Side-chain requirements of a nanobody directed at an HTH cro/C1-type domain

The target was an HTH cro/C1-type domain-containing protein from Eubacteriales, or possibly one domain of it: MTDSRKLKAVIIEKGFTQDQIAELIGMSSATFSYKLNNKVEFKASEILIISKVLELTTQQTMDIFFAENVENKSTKLSAST

The starting binder was a nanobody (VHH) of 122 residues: QVQLQESGGGLVQAGGSLRLSCAASGSSFIMIFAGWYRQAPGKEREFVATITEDDVIKYADSVKGRFTISRDNAKNTVYLQMNSLKPEDTAVYYCAVLMRSYGARRRQYLYWGQGTQVTVSS

Residues are numbered sequentially along each chain, without an antibody numbering scheme. All structures were models, and all outcomes were computed from them rather than measured.

The target site comprised Lys14, Gln20, Glu23, Leu24, Ile25, Leu48, Ile49, Lys52, Val53 and Leu54 in helices, and Phe16, Gly26, Met27 and Glu55 in loops. The starting nanobody met it with all three complementarity-determining regions (CDRs) and part of its framework. Each mutant was built from, and compared with, the best design then available, called the template.

(1) Ile32→His, in CDR1, left predicted binding essentially unchanged. Histidine lay against target Glu55 as isoleucine had, and binder Gln108 gained a contact with target Phe16. Beside this charged neighbour, a polar ring apparently served as well as an aliphatic chain. The template kept Ile32.

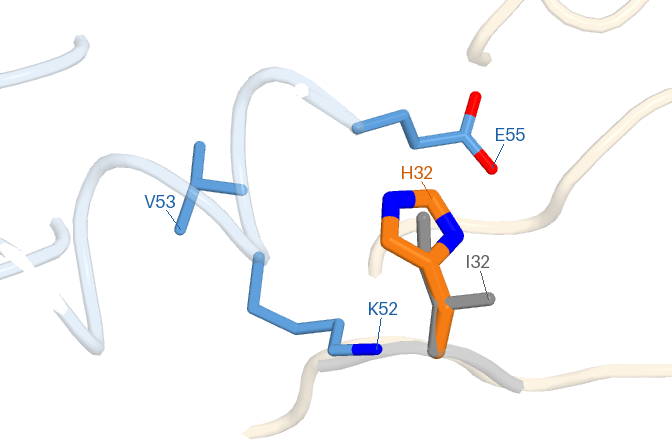
Ile32→His near target Lys52, Val53 and Glu55, with the old side chain in gray, the new in orange and target residues in blue. Each close-up shows one of several predicted models, with close polar atoms joined by dashes; the text goes by what most predictions agree on, which may be fewer bonds.

(2) Ile32→Leu and Phe33→Leu in CDR1, with Arg100→Val and Gln108→Leu in CDR3, scored far below the template. No reliable complex was obtained. Binder Phe33 had contacted target Leu24, Ile49 and Val53, while the other three residues had surrounded target Glu55, Arg100 forming a salt bridge with it. Leaving that carboxylate among hydrocarbon side chains may have been costly, but no edit was isolated.

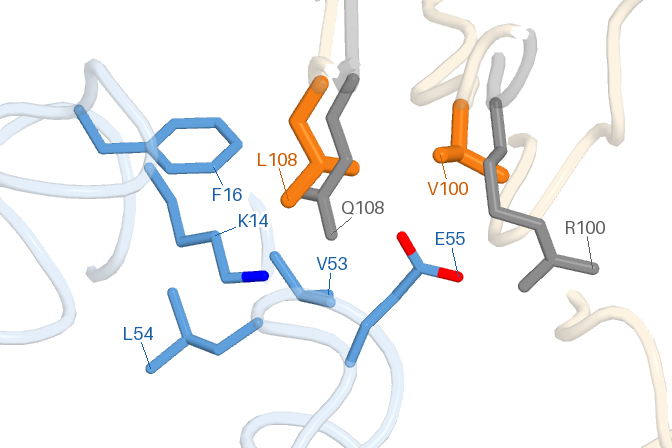
Gln108→Leu and Arg100→Val, overlaid on the template pose, near target Phe16, Val53 and Glu55.

(3) Combining Thr52→Ser in CDR2 with Ala96→Phe, Arg100→Tyr and Gln108→Phe in CDR3 had a strongly negative predicted effect. The binding mode became uncertain. Binder Thr52 had rested on target Lys52, and Ala96 had only grazed target Leu24. Crowding by the new rings and the loss of a counter-charge for target Glu55 were both plausible causes.

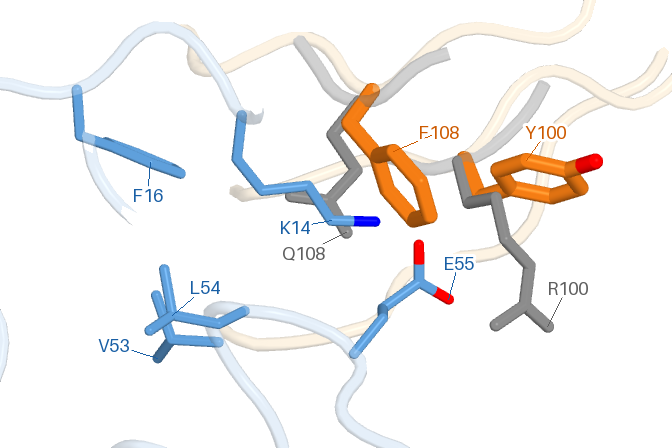
Gln108→Phe and Arg100→Tyr, superimposed on the template pose, with target Phe16, Val53 and Glu55.

(4) Predicted affinity decreased with Asp54→Glu and Lys58→Ile in CDR2 and Gln108→Arg and Leu110→Val in CDR3. The mutant could not be placed with confidence. In the template, these binder residues had respectively paired with target Lys52, hydrogen-bonded to the Ile25 backbone, touched Glu55 and packed against Leu24. An isoleucine side chain cannot donate a hydrogen bond and valine has less reach than leucine, although either explanation remained conjecture.

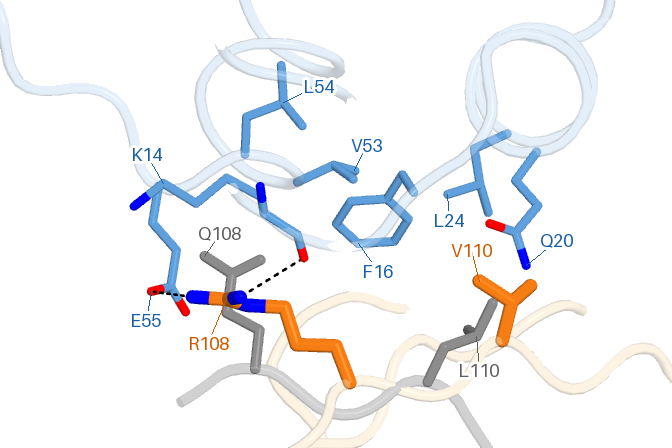
Gln108→Arg and Leu110→Val among target Phe16, Leu24, Val53 and Glu55.

(5) The single CDR3 edit Leu98→Arg greatly reduced predicted binding. Leucine had packed against target Val53, whereas the arginine mutant had no dependable pose. A long, charged side chain was probably ill suited to this nonpolar surface, where it would shed water without finding an acidic partner.

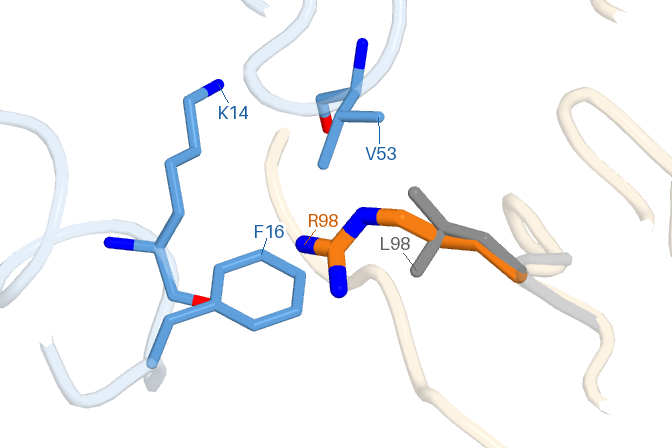
Leu98→Arg, laid onto the template pose, beside target Lys14, Phe16 and Val53.

(6) Phe33→Ser, in CDR1, was far inferior by the score. The ring had spanned target Leu24, Ile49 and Val53, and without it no convincing complex emerged. Small, polar serine presumably left this patch uncovered, suggesting that the position needed substantial hydrophobic bulk.

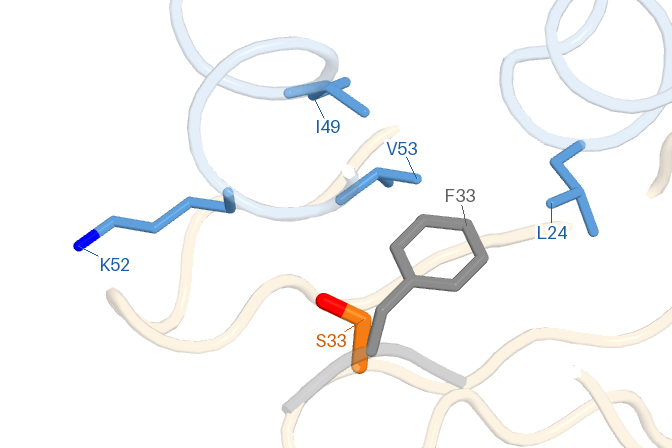
Phe33→Ser, overlaid on the template pose, facing target Leu24, Ile49 and Val53.

(7) With Lys58→Tyr in CDR2, predicted affinity decreased sharply. Lysine had lain along target Ile49 and hydrogen-bonded to the backbone of target Ile25, but the mutant's orientation was unresolved. A rigid ring probably could not imitate a flexible chain that delivers an amino group to a backbone carbonyl.

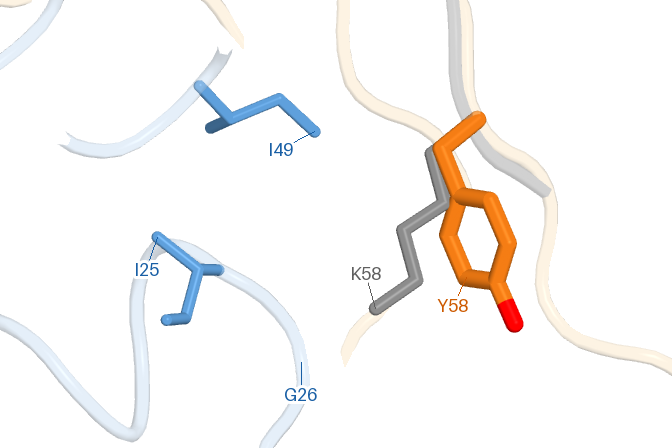
Lys58→Tyr, superimposed on the template pose, near target Ile25, Gly26 and Ile49.

(8) Val56→Leu, in CDR2, improved predicted binding. Valine had contacted only target Ile49, whereas leucine reached Leu48 as well. The extra carbon likely allowed more of the helix's nonpolar face to be buried. This mutant became the template.

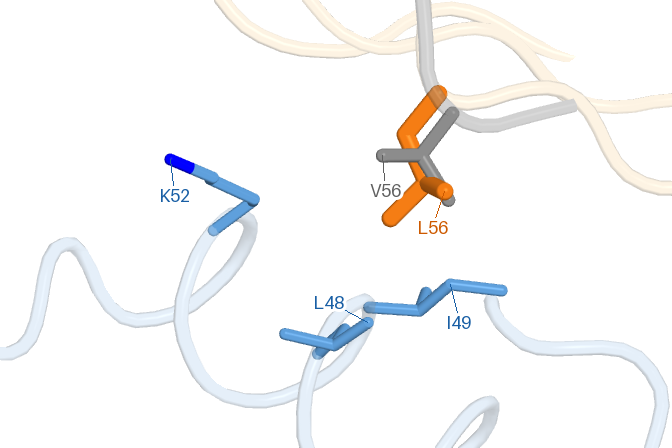
Val56→Leu against target Leu48, Ile49 and Lys52.

(9) The CDR2 edits Thr50→Asn, Asp54→Pro and Leu56→Ile together scored about level with the template. Asparagine hydrogen-bonded to the backbone of target Leu24, a residue that threonine had only brushed, and binder Tyr37 gained packing against target Glu23. However, proline gave up the salt bridge to target Lys52, and isoleucine lost target Leu48 and made only marginal contact with Ile49 and Lys52. Gains and losses may have cancelled, and the template was retained.

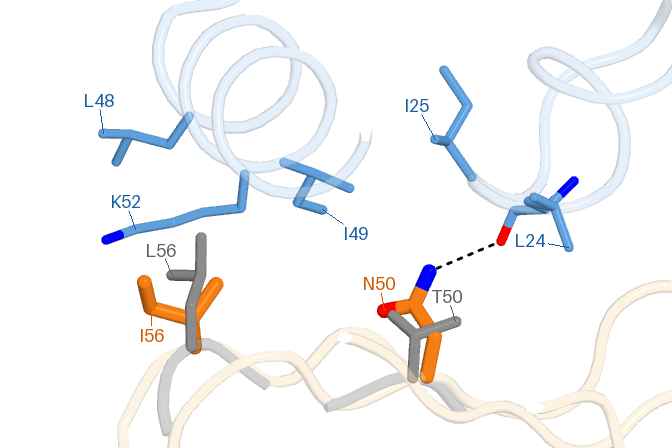
Leu56→Ile and Thr50→Asn with target Leu24, Leu48, Ile49 and Lys52.

(10) For Thr52→Ile and Lys58→Asn in CDR2, joined by Met99→Ile and Gln108→Arg in CDR3, the predicted effect was strongly negative. No trustworthy pose remained. Binder Met99 had lacked a stable contact, and Thr52 had touched target Lys52. In this template, binder Gln108 hydrogen-bonded to target Glu55 and the Val53 backbone, while Lys58 still engaged the target's Ile25 backbone. Disturbing both polar anchors could explain the result, though their shares were unknown.

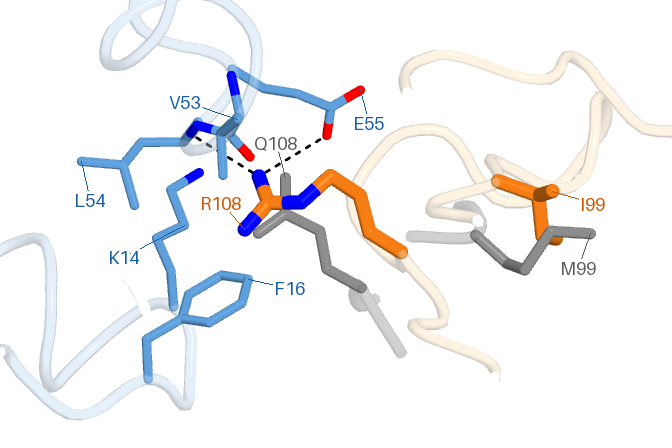
Gln108→Arg and Met99→Ile near target Phe16, Val53 and Glu55.

(11) Asp54→Tyr, alone in CDR2, scored far below the template. Aspartate had packed against target Lys52 and formed a salt bridge with it, and the mutant had no well-defined pose. Since mutant 9 had lost that bridge at no net cost, albeit alongside other edits, the bulk of tyrosine may have mattered more than the missing charge.

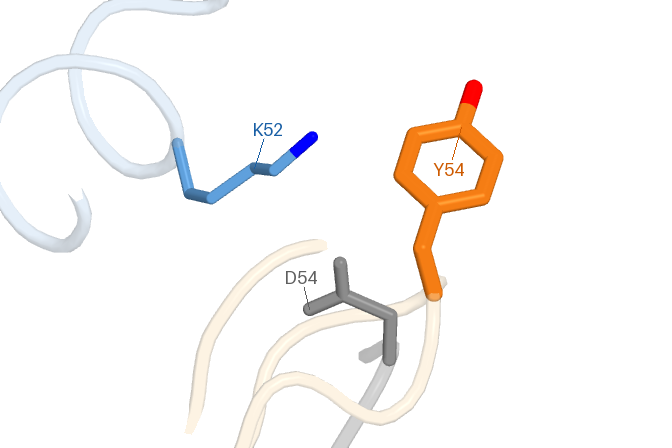
Asp54→Tyr beside target Lys52.

(12) Predicted binding was reduced by Ala34→Met in CDR1, Lys58→Asn in CDR2 and Leu110→Ile in CDR3. Neither residue at binder position 34 engaged the target steadily, and Ile110 preserved the contacts with target Phe16 and Leu24. The shorter Asn58 still touched target Ile49 but lost the hydrogen bond to the Ile25 backbone. That loss was the likeliest cause, and new contacts from binder Phe33 to target Ile49 and binder Gln108 to target Phe16 did not compensate.

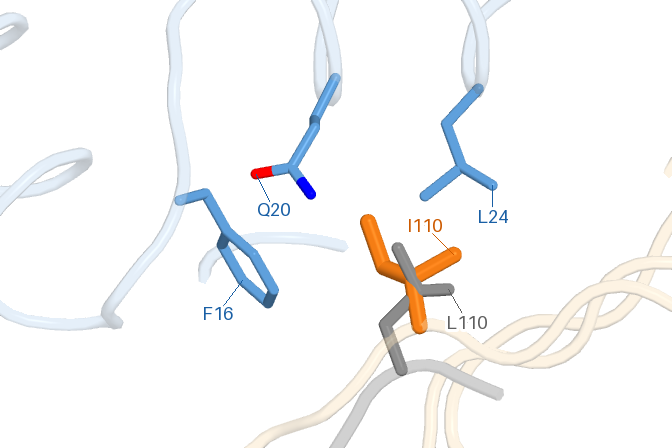
Leu110→Ile next to target Phe16, Gln20 and Leu24.

(13) Phe33→Leu in CDR1, with Tyr102→Leu, Gly103→Arg and Leu110→Ile in CDR3, increased predicted affinity. Binder Leu33 kept target Val53 and exchanged Leu24 for Ile49, while Ile110 added target Gln20 to Phe16 and Leu24. Binder positions 102 and 103 had no steady contact before or after. Elsewhere, binder Phe47 reached target Ile25, and binder Gln108 traded packing on target Glu55 for Phe16. The nonpolar surfaces may have fitted better, but no single edit could be credited. All four were carried forward.

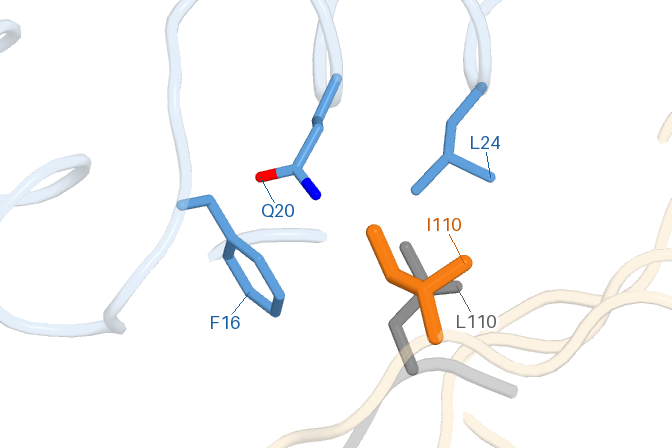
Leu110→Ile with target Phe16, Gln20 and Leu24.

(14) A mutant carrying Ile32→Leu in CDR1, Thr50→Gln in CDR2, and Leu98→Trp and Tyr109→Leu in CDR3 was far inferior by the score. Its placement was unreliable. Binder Ile32 had touched target Glu55, and Thr50 and Tyr109 had made only glancing contacts. Binder Leu98, however, had sat among target Phe16, Leu24 and Val53, so overfilling that space with tryptophan was a reasonable, unproven explanation.

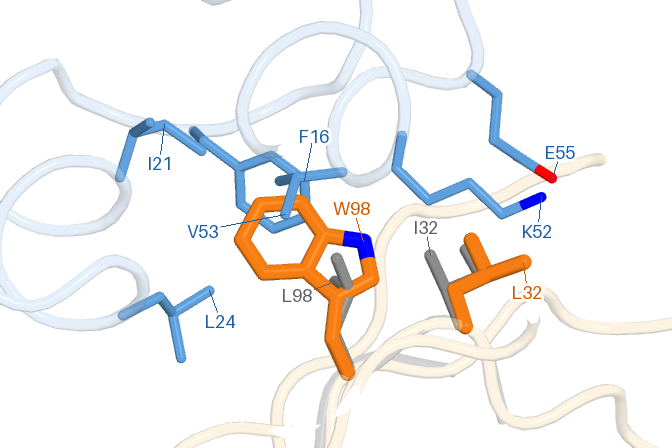
Leu98→Trp and Ile32→Leu, laid onto the template pose, near target Phe16, Leu24, Val53 and Glu55.

(15) Thr52→Val and Glu53→Gly in CDR2, with Arg106→Gly in CDR3, had a positive predicted effect. Valine, shaped like threonine but nonpolar, kept target Lys52 and added Val53. Neither glycine, nor the residue it replaced, held a stable contact. Binder Ile32 gained target Val53, binder Leu33 moved from target Ile49 to Leu24, and binder Lys58 gained a hydrogen bond to the target's Gly26 backbone. Binder Asp54 lost both its packing and its salt bridge with target Lys52. Better hydrophobic coverage may have outweighed that loss, although the glycines could have acted indirectly. All three edits entered the template.

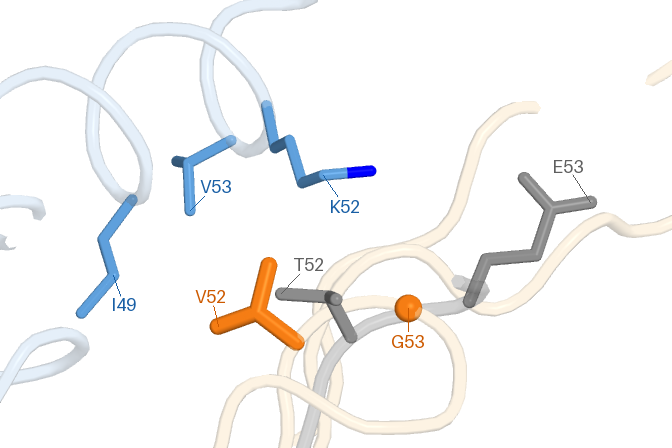
Thr52→Val and Glu53→Gly near target Ile49, Lys52 and Val53.

(16) With Leu56→Ile and Lys58→Arg in CDR2 and the CDR3 reversion Ile110→Leu, predicted affinity decreased. Binder Ile56 retained target Leu48, Ile49 and Lys52. Binder Arg58 touched target Ile49 and kept the backbone hydrogen bond to Ile25, but lost that to Gly26. Binder Leu110 held target Leu24 while releasing Phe16 and Gln20. Binder Leu33 and Gln108 also lost target Val53 and Lys14, respectively. These conservative edits seemed collectively to loosen the interface, and none was kept.

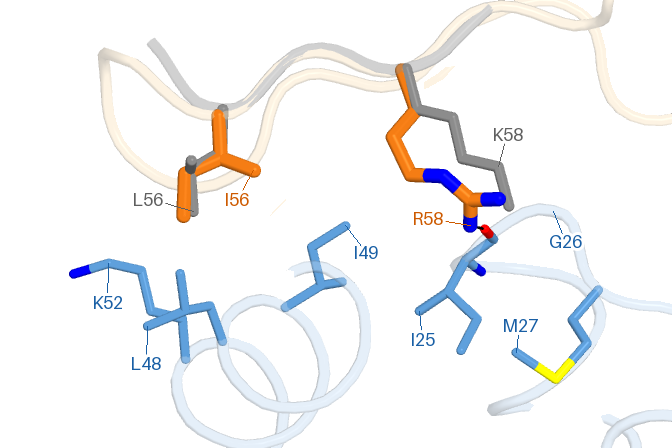
Leu56→Ile and Lys58→Arg with target Ile25, Gly26, Leu48 and Ile49.

(17) After Tyr109→Phe in CDR3, predicted binding was effectively unchanged. Both rings merely skimmed target Phe16, suggesting that the hydroxyl contributed little. The template kept tyrosine.

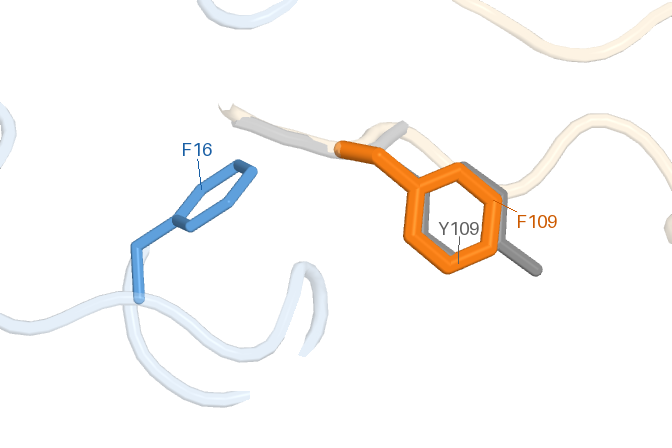
Tyr109→Phe beside target Phe16.

The best design overall was mutant 15, which scored far above the starting nanobody and had a confidently modelled interface. It carried Phe33→Leu, Thr52→Val, Glu53→Gly, Val56→Leu, Tyr102→Leu, Gly103→Arg, Arg106→Gly and Leu110→Ile.

Its sequence was: QVQLQESGGGLVQAGGSLRLSCAASGSSFIMILAGWYRQAPGKEREFVATIVGDDLIKYADSVKGRFTISRDNAKNTVYLQMNSLKPEDTAVYYCAVLMRSLRARGRQYIYWGQGTQVTVSS

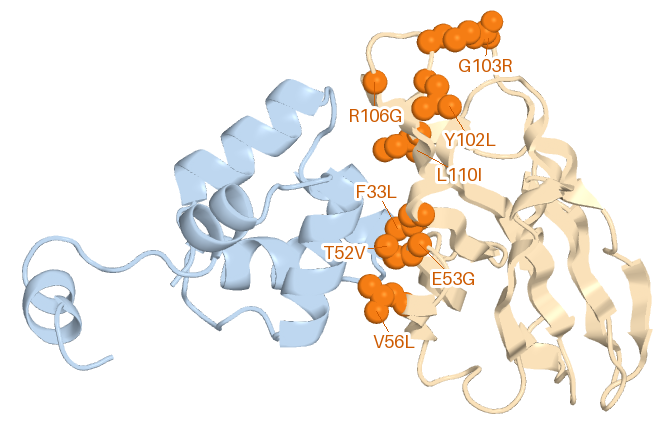
The whole final complex, with the target in pale blue, the binder in pale orange and side chains that differ from the start as orange spheres.

The predictions favored medium-sized hydrophobic side chains over the target's nonpolar surface. Binder Leu33 and Leu98, supported by Ile32 and Val52, gathered around target Val53. Binder Leu56 covered target Leu48, Ile49 and Lys52, and binder Ile110 covered target Phe16, Gln20 and Leu24. Of these, only Leu56 was shown to improve the prediction on its own.

Around this core, the models favored well-placed polar groups: binder Lys58 for the backbone of target Ile25 and Gly26, binder Arg100 for target Glu55, and binder Gln108 for Glu55 and the Val53 backbone. The unedited framework completed the interface, with Tyr37 hydrogen-bonding to the target's Leu24 backbone, Phe47 resting on target Gly26, and Arg45 and Trp112 meeting target Glu23. The salt bridge to target Lys52 appeared dispensable.

The predictions argued against a small polar residue at binder position 33, a positive charge at 98, and tyrosine at 54 or 58. Less directly, because the evidence came from combined edits, they also favored leaving Arg100 and Gln108 in place and keeping lysine at 58 over even similar substitutes.